# Nanobody contacts on a Bacteroidota DUF4185 domain-containing protein

Target sequence: MATNERGDAREIVFGGKVTTGNGDWTSIPTAAIRANGTDYVHYFNMRNWTGWITNYSGLYKSTDNGMTWAKCESVSFSSYSNFGQVGYFKKDGYVYMIGTETGRDSSAKLARFLESEMENQGNYEYWEGTTGKWVKGNENLATVIINDKVGELSFIYNEKHKKWIIAYFNSDRYNITMRTAEDITGPWSEPYELASGRDYPQLYGSFFHPLSIKGDNLYFTMSMWMPYNAFLMKVQLADMGSF

Starting nanobody (VHH): QVQLVESGGGLVQAGDSLRLSCAASGRTKGSNLMGWFRQALGKEREFVAVIVLGVGITYYTDSVKGRFTISRDNAKNTVYLQMNSLKPEDTAVYYCARIHPFGYFGFDDAEAYAYWGQGTQVTVSS

In silico complex, binder last:
């Protein structure tokens, strides 16, 4: 498993990006969350880097504050799952999960589940936008909420402005793209460029800091291949023109 | 599969210009960067330049900044490297390359690239 010291998805993405030795069976974390007293890391298992072939996605869990980790066998996503790469956010007793296929080429889809159901995949609910319903247990019914090339992603609810905010790497624009929505199911706003490859060569990932939940500022980390590090970024919402 | 074919290499004098072309064919999934690497005799392959195909953002290795210009023609699926003020140390085989759809390497690392051309020789004499 390609992780940093705590299995944090942010740290794992940073630490795992140069691990190329065997290629096969390497696990790449995509998100982390604490739910119902347990720490979880969502990951995908890489089979072949050259062809971009993955084996599956799943969860690791820790009940000792990240000291030891075990595979959560009750949750598994196929190599073609719409939730091979995810972000998490807790609100109102639910864990919301926005996911894509692994990689940076697919649109985003939406699921939720009660915190107590984190390990009960059969009870996950998927947003089916054509009917406007949450559908239990069948991810194939999930519909697109963000029609874009969505890479590494993170999302939050900002309590002051009462808006959901997502940031993700977009490979075509070579930027960190932000979108907002009043309802997590959409409609999501037009893309806003939160950070550009013109200013930050080799950028690829972002992760919202919890300080972004309240107030007028967004705080996020941004990962770059050069200088092979992550940076804490701050942007005022008023400066974006759409708030 | 993607095929990349370089052309435009040759023998020139120091101070001259050359323009390399890289024609791409075949489907690519999510590949957003194309670039040029070079390999001088007895040396490892080194990064020269890269362009983000959708938006035209470019990056260059320091030794070629101001002398080389990478550009693209998306309608022809072709990337160009205009090389001005050539120096003997620019002598190398020049390779066109296209990045992995989801790279865990920086764009200046050859391991970030899934597809490579066969190379075209550029020789700059004194």
């Amino acid at each position: 498993m390609a992780t940093n010291e705590r299995g944090d998805a942010r740290e794992i993405v940073f630490g795992g990006k140069v691990t190329t030795g065997n290629g096969d069976w390497t696990s790449i974390p995509t998100a982390a969350i604490r739910a119902n007293g347990t720490d979880y890391v969502h990951y995908f298992n890489m089979r072949n880097w050259t062809g971009w072939i993955t084996n599956y996605s799943g969860l690791y869990k820790s009940t000792d504050n990240g000291m030891t980790w075990a595979k959560c066998e009750s949750v598994s996503f196929s190599s073609y799952s719409n939730f091979g790469q995810v972000g998490y956010f807790k609100k109102d007793g639910y864990v919301y999960m926005i996911g894509t296929e692994t990689g940076r080429d697919s649109s985003a889809k939406l699921a939720r589940f009660l915190e107590s159901e984190m390990e009960n995949q059969g009870n996950y609910e998927y947003w089916e936008g054509t009917t406007g319903k949450w559908v239990k247990g069948n991810e194939n019914l999930a519909t697109v909420i963000i029609n874009d090339k969505v890479g590494e992603l993170s999302f939050i609810y900002n309590e002051k402005h009462k808006k959901w905010i997502i940031a993700y790497f977009n490979s075509d624009r070579y930027n960190i793209t932000m979108r907002t929505a009043e309802d997590i199911t959409g409609p999501w706003s037009e893309p806003y460029e939160l950070a550009s490859g013109r200013d930050y060569p080799q950028l690829y990932g972002s992760f919202f800091h919890p300080l972004s939940i309240k107030g007028d500022n967004l705080y996020f980390t941004m990962s770059m291949w050069m200088p092979y590090n992550a940076f804490l970024m701050k942007v005022q919402l008023a400066d974006m023109g759409s708030f | 599969q993607v095929q990349l074919v370089e052309s435009g290499g040759g023998l020139v004098q120091a101070g001259d210009s050359l323009r390399l072309s890289c024609a791409a064919s075949g489907r690519t999934k999510g590949s957003n960067l194309m670039g040029w690497f070079r390999q001088a005799l007895g040396k490892e392959r080194e990064f020269v330049a890269v362009i983000v195909l959708g938006v035209g953002i470019t990056y260059y290795t320091d030794s070629v900044k101001g002398r080389f210009t990478i550009s693209r023609d998306n309608a022809k699926n072709t990337v160009y490297l205009q090389m001005n003020s050539l120096k003997p140390e620019d002598t190398a085989v020049y390779y066109c390359a296209r990045i992995h759809p989801f790279g865990y390497f920086g764009f200046d690392d050859a391991e970030a690239y899934a597809y490579w051309g066969q190379g075209t020789q550029v020789t700059v004499s004194s």

The site on this DUF4185 protein spans strands and loops. At the start, the binder's CDR3 reaches the target's aromatic F44, W49, W52 and W225 and hydrogen-bonds to Q202. CDR2 lies against target R173, Y174, G197, R198 and P201, while CDR1 meets D105, S171 and Y174. Numbering is sequential along each chain and follows no antibody scheme.

All structures and binding effects here are computed, and none has been tested experimentally. Each candidate is built from, and compared with, the parent sequence, meaning the best design so far. Swaps always refer to binder residues.

## The flanking loops and the CDR3 tip

The G30H+Y59D candidate is predicted to associate far less readily than the parent sequence. No reliable bound arrangement emerges. In the parent, binder G30 only grazes target D105 and S171, but Y59 rests against target Y174 and P201 and hydrogen-bonds to the G197 backbone. A short, charged aspartate probably cannot replace that ring, though histidine may also strain CDR1.

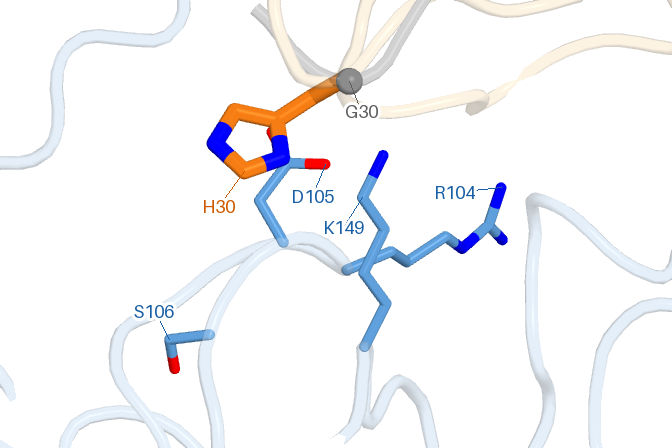
G30H laid onto the parent's pose near target R104, D105 and K149, with the old side chain gray, the new one orange and target residues blue. Here and below, any dashes link polar atoms that lie close in one sampled model; the description keeps to bonds found in a majority of the models.

What Y104L+F105L does to predicted binding is essentially nothing. Binder Y104 contacts target I28, F44, W49, W52 and W225, whereas leucine keeps only W49. Position 105 brushes target W225 with either side chain. The tyrosine thus seems less essential than its broad footprint suggests, and the parent sequence stays.

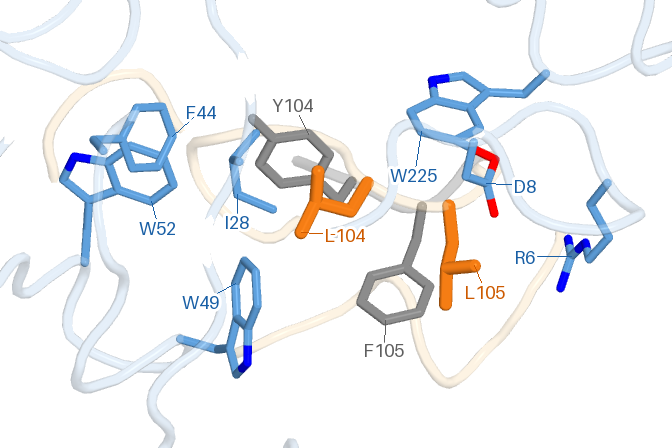
Y104L+F105L beside target I28, F44, W49, W52 and W225.

The predicted outcome of Y59L+Y104P is a large loss of binding, with no dependable placement on the target. Leucine lacks the hydroxyl that binder Y59 can offer the target's G197 backbone. Proline removes the ring at 104 and also restricts the CDR3 backbone. Either could be responsible.

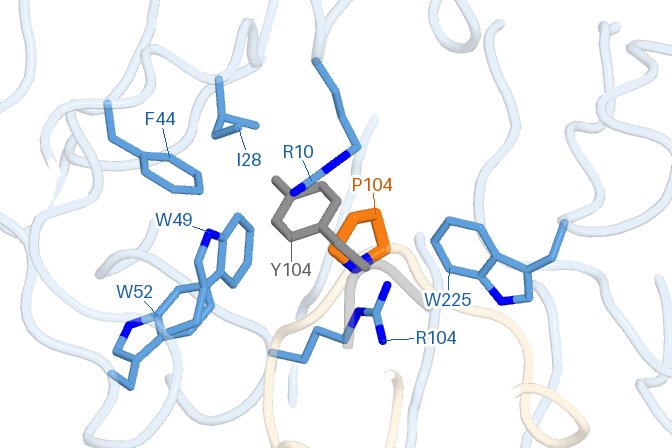
Y104P among target I28, F44, W49, W52 and W225.

With G54A+F105Y, the nanobody is expected to associate much less readily, and the model cannot settle on a complex. In the parent sequence, binder G54 and F105 only skim target D172 and W225, respectively. Such light contacts do not explain why adding a methyl and a hydroxyl costs so much.

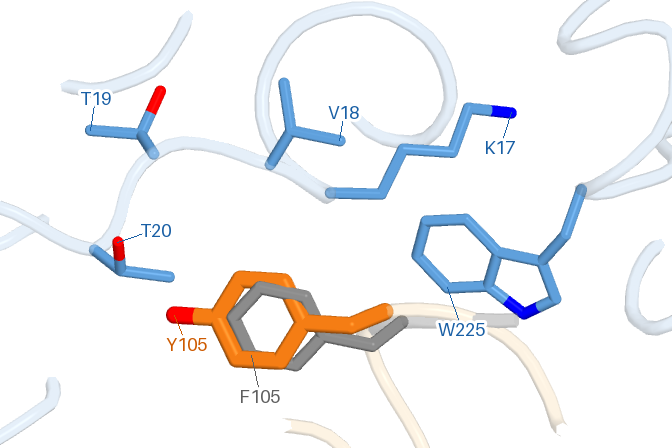
F105Y laid onto the parent's pose near target K17, V18, T19, T20 and W225.

## Around target D172, W52 and W225

What G54S+F102G+G106R does to modeled binding is improve it, and this candidate becomes the parent sequence. Binder S54 now sits against target D172 and hydrogen-bonds to its backbone. R106 lies along target W225, which glycine hardly reached, a pairing that suits arginine's flat, charged end. G102 gives up the phenylalanine's hold on target F44, W52 and G103.

Binder Y104 also moves from the aromatic cluster to target F169 and Y174, and I57 gains Y174, while CDR1 loosens at target D105 and S171. The new contacts plausibly outweigh the lost ones, but the three swaps share the credit.

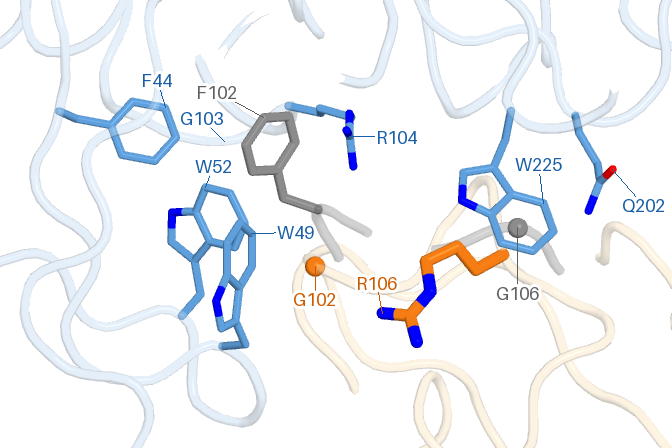
F102G+G106R with target F44, W49, W52, Q202 and W225.

The outcome of I57V+P101R+D108R is a steep predicted loss of binding, leaving no credible bound model. In the parent, binder I57 touches target Y174 and R198, P101 lies against W52 with a backbone hydrogen bond to target R104, and D108 hydrogen-bonds to Q202. The swaps disturb all three anchors, and the added positive charge may be unwelcome near target R104.

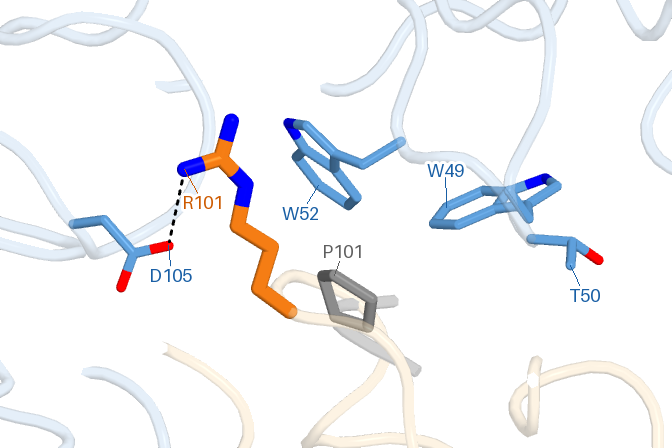
P101R near target W49, T50, W52 and D105.

## Around target Y174 and Q202

The I57F+Y104E+R106Q candidate is predicted to associate about as readily as the parent sequence, which is retained. Binder F57 keeps target Y174 and R198 and adds G197. E104 trades the ring's contacts with target F169 and Y174 for a backbone hydrogen bond to Y174. Q106 still lies against target W225, suggesting that this contact needs reach more than charge.

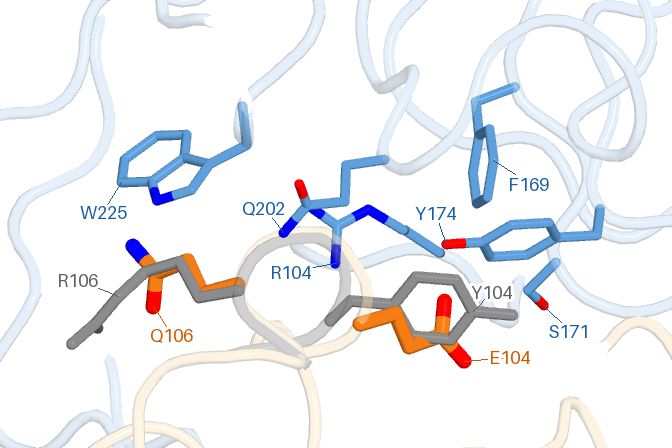
Y104E+R106Q near target R104, F169, Y174, Q202 and W225.

What V52G+I57L does to computed binding is reduce it sharply, and the nanobody finds no convincing position. Binder V52 and I57 both press against target Y174 in the parent, with I57 also reaching R198. Deleting one side chain and moving the branch point of the other probably undermines the hydrophobic support for that ring.

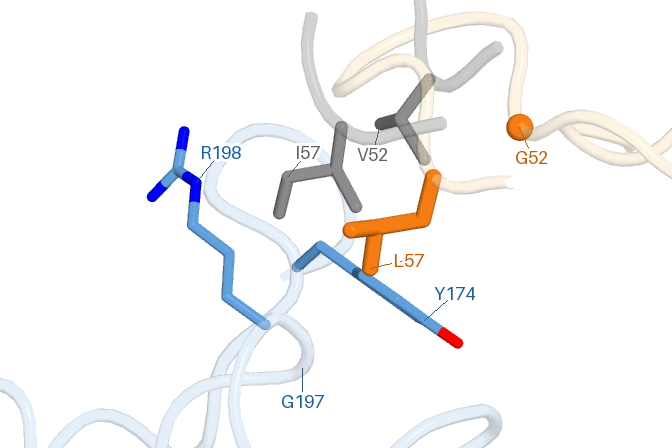
V52G+I57L beside target Y174, G197 and R198.

The predicted outcome of Y104M+F107W is a gain in binding, making this the new parent sequence. Flexible M104 contacts target S171 and Y174, where tyrosine met F169 and Y174. Binder W107 keeps phenylalanine's contact with target Q202 and adds a hydrogen bond to Y174. Tryptophan's ring NH, which phenylalanine lacks, offers a likely explanation, although neither swap is tested alone.

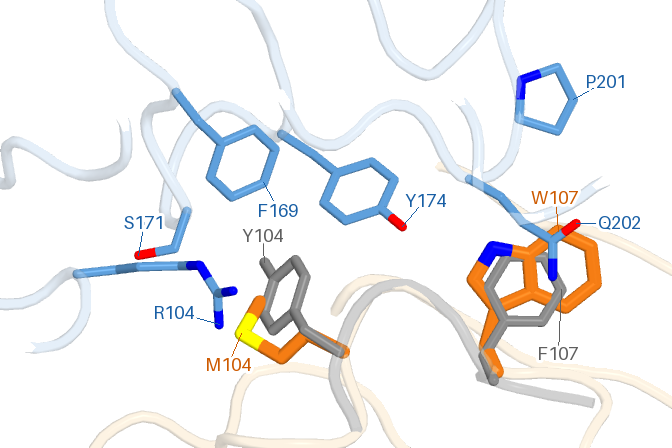
Y104M+F107W with target F169, S171, Y174, P201 and Q202.

## The CDR3 stretch facing W49 and W52, and its neighbors

The G102F+R106G candidate is modeled to associate less readily than the parent sequence. It restores two starting residues. Binder F102 engages target W52, G103 and R104, but G106 only grazes W225. Binder M104 also loses target S171, and F105 loses target R104 and F169. Glycine at 102 and arginine at 106 therefore appear useful as a pair, even though phenylalanine touches more of the target locally.

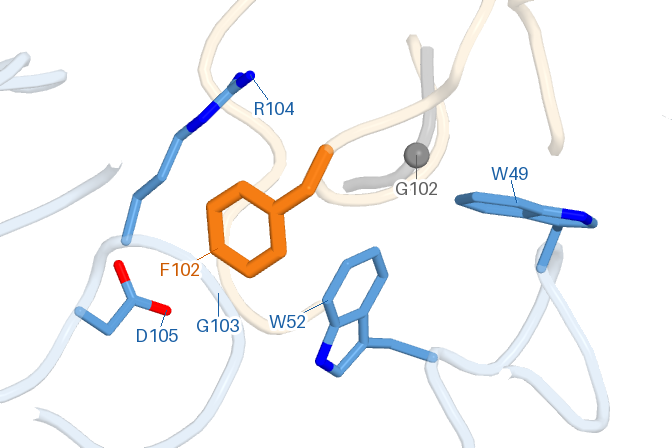
G102F beside target W49, W52, G103, R104 and D105.

What Y59N+P101F+G102E does to predicted binding is reduce it greatly. Binder E102 forms a salt bridge with target R104, and F101 contacts target W52 and R104, though without proline's backbone hydrogen bond. N59, however, holds no lasting contact where tyrosine had Y174, G197 and P201. The nanobody shifts, with binder M104 and F105 changing partners. The salt bridge apparently cannot offset these disruptions.

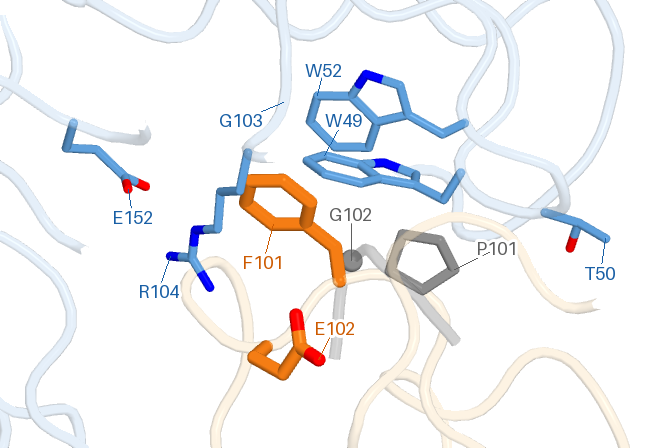
P101F+G102E near target W49, W52, R104 and E152.

The outcome of L33F+Y59E is a predicted loss of binding. Binder F33 meets target Y174 more fully than leucine does, but E59 drops Y174 and the G197 hydrogen bond and only brushes P201. As the nanobody repositions, binder H100 leaves target W49 and T50 for G51 and W52, and S54 loosens from D172. Each candidate that replaces Y59 fares worse, which points to that tyrosine, although other swaps always accompany its loss.

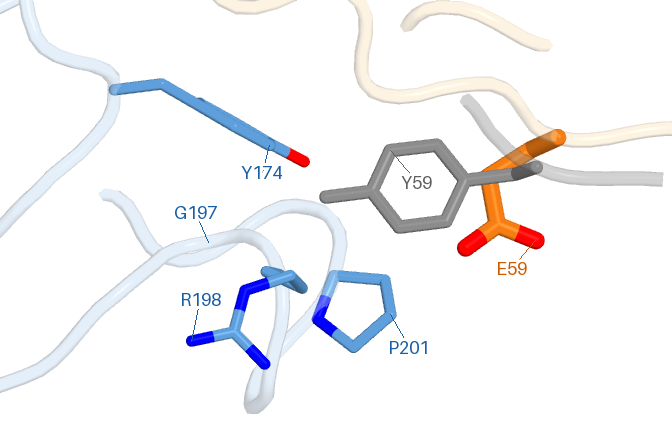
Y59E beside target Y174, G197, R198 and P201.

The L33E+H100L candidate is expected to associate more readily and takes over as the parent sequence. Binder E33 hydrogen-bonds to target Y174, which leucine scarcely touched, and a carboxylate is a natural partner for a tyrosine hydroxyl. L100 keeps histidine's contacts with target W49 and T50 using a more hydrophobic side chain.

The binding orientation shifts too. Binder V55 gains a backbone hydrogen bond to target R198, and I57 reaches G197. Y59 exchanges target Y174 and the G197 hydrogen bond for contact with M226, while P101 loses its bond to target R104. The benefit may come from this overall reseating as much as from either side chain.

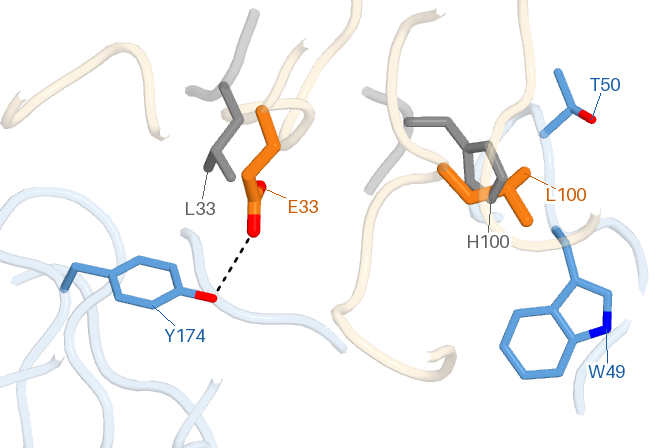
L33E+H100L with target W49, T50 and Y174.

What G103L+F105R does to modeled binding is weaken it greatly. Binder L103 contacts target W49 but loses glycine's backbone hydrogen bond to W225. R105 keeps the backbone bond to target Q202 but gives up the ring's contact with W49. Binder P101 also leaves target W52, and M104 trades I28 for W225. This turn probably depends on glycine's flexibility, a nonpolar residue at 105, or both.

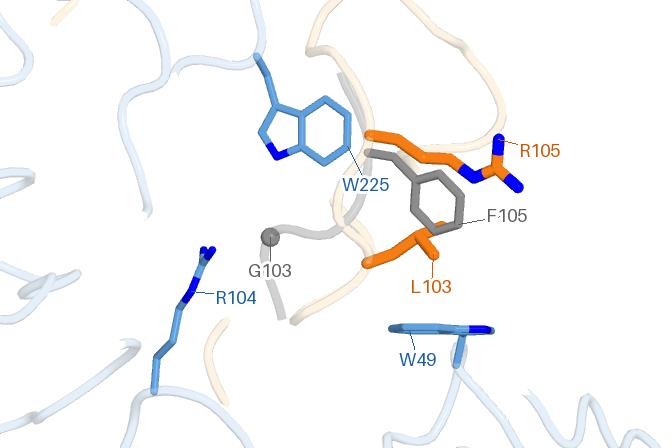
G103L+F105R near target W49, R104 and W225.

## What the target wants from a binder

The best design carries L33E+G54S+H100L+F102G+Y104M+G106R+F107W. It is predicted to bind far better than the starting nanobody, with moderate confidence in the modeled interface.

Best design: QVQLVESGGGLVQAGDSLRLSCAASGRTKGSNEMGWFRQALGKEREFVAVIVLSVGITYYTDSVKGRFTISRDNAKNTVYLQMNSLKPEDTAVYYCARILPGGMFRWDDAEAYAYWGQGTQVTVSS

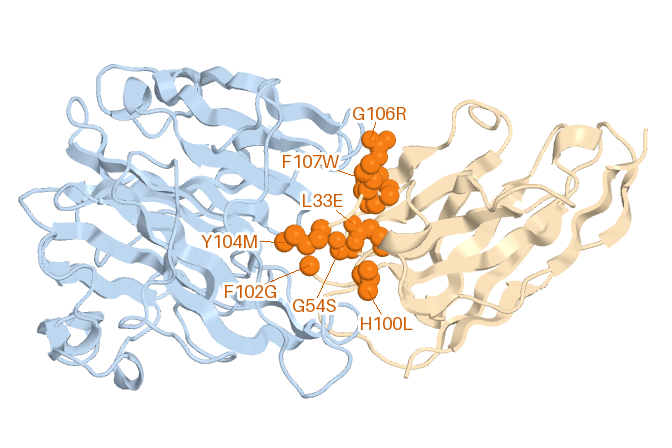
The whole final complex, with the target pale blue, the binder pale orange and side chains that differ from the start shown as orange spheres.

The predictions favor surrounding target Y174 with both hydrophobic and polar partners: binder V52, I57 and W107 for contact, and E33 for a hydrogen bond. They also favor a small polar residue at binder 54 facing target D172, and tyrosine at 59 against P201 and M226.

In CDR3, the favored pattern is nonpolar L100, P101, M104 and F105 against the target's I28, W49, T50 and W52 patch, with glycines at 102 and 103. A long side chain at 106 reaches target W225, and arginine there also touches Y228 and hydrogen-bonds to the M226 backbone. Backbone bonds from binder 105 and 107 hold target Q202. Position 104 appears comparatively tolerant, accepting leucine, glutamate or methionine.

The predictions argue against replacing binder Y59 or P101, stripping the side chain from 52, adding bulk at 103, or placing arginine at 105 or 108. Because every candidate combines swaps, these cautions are inferences from groups of changes.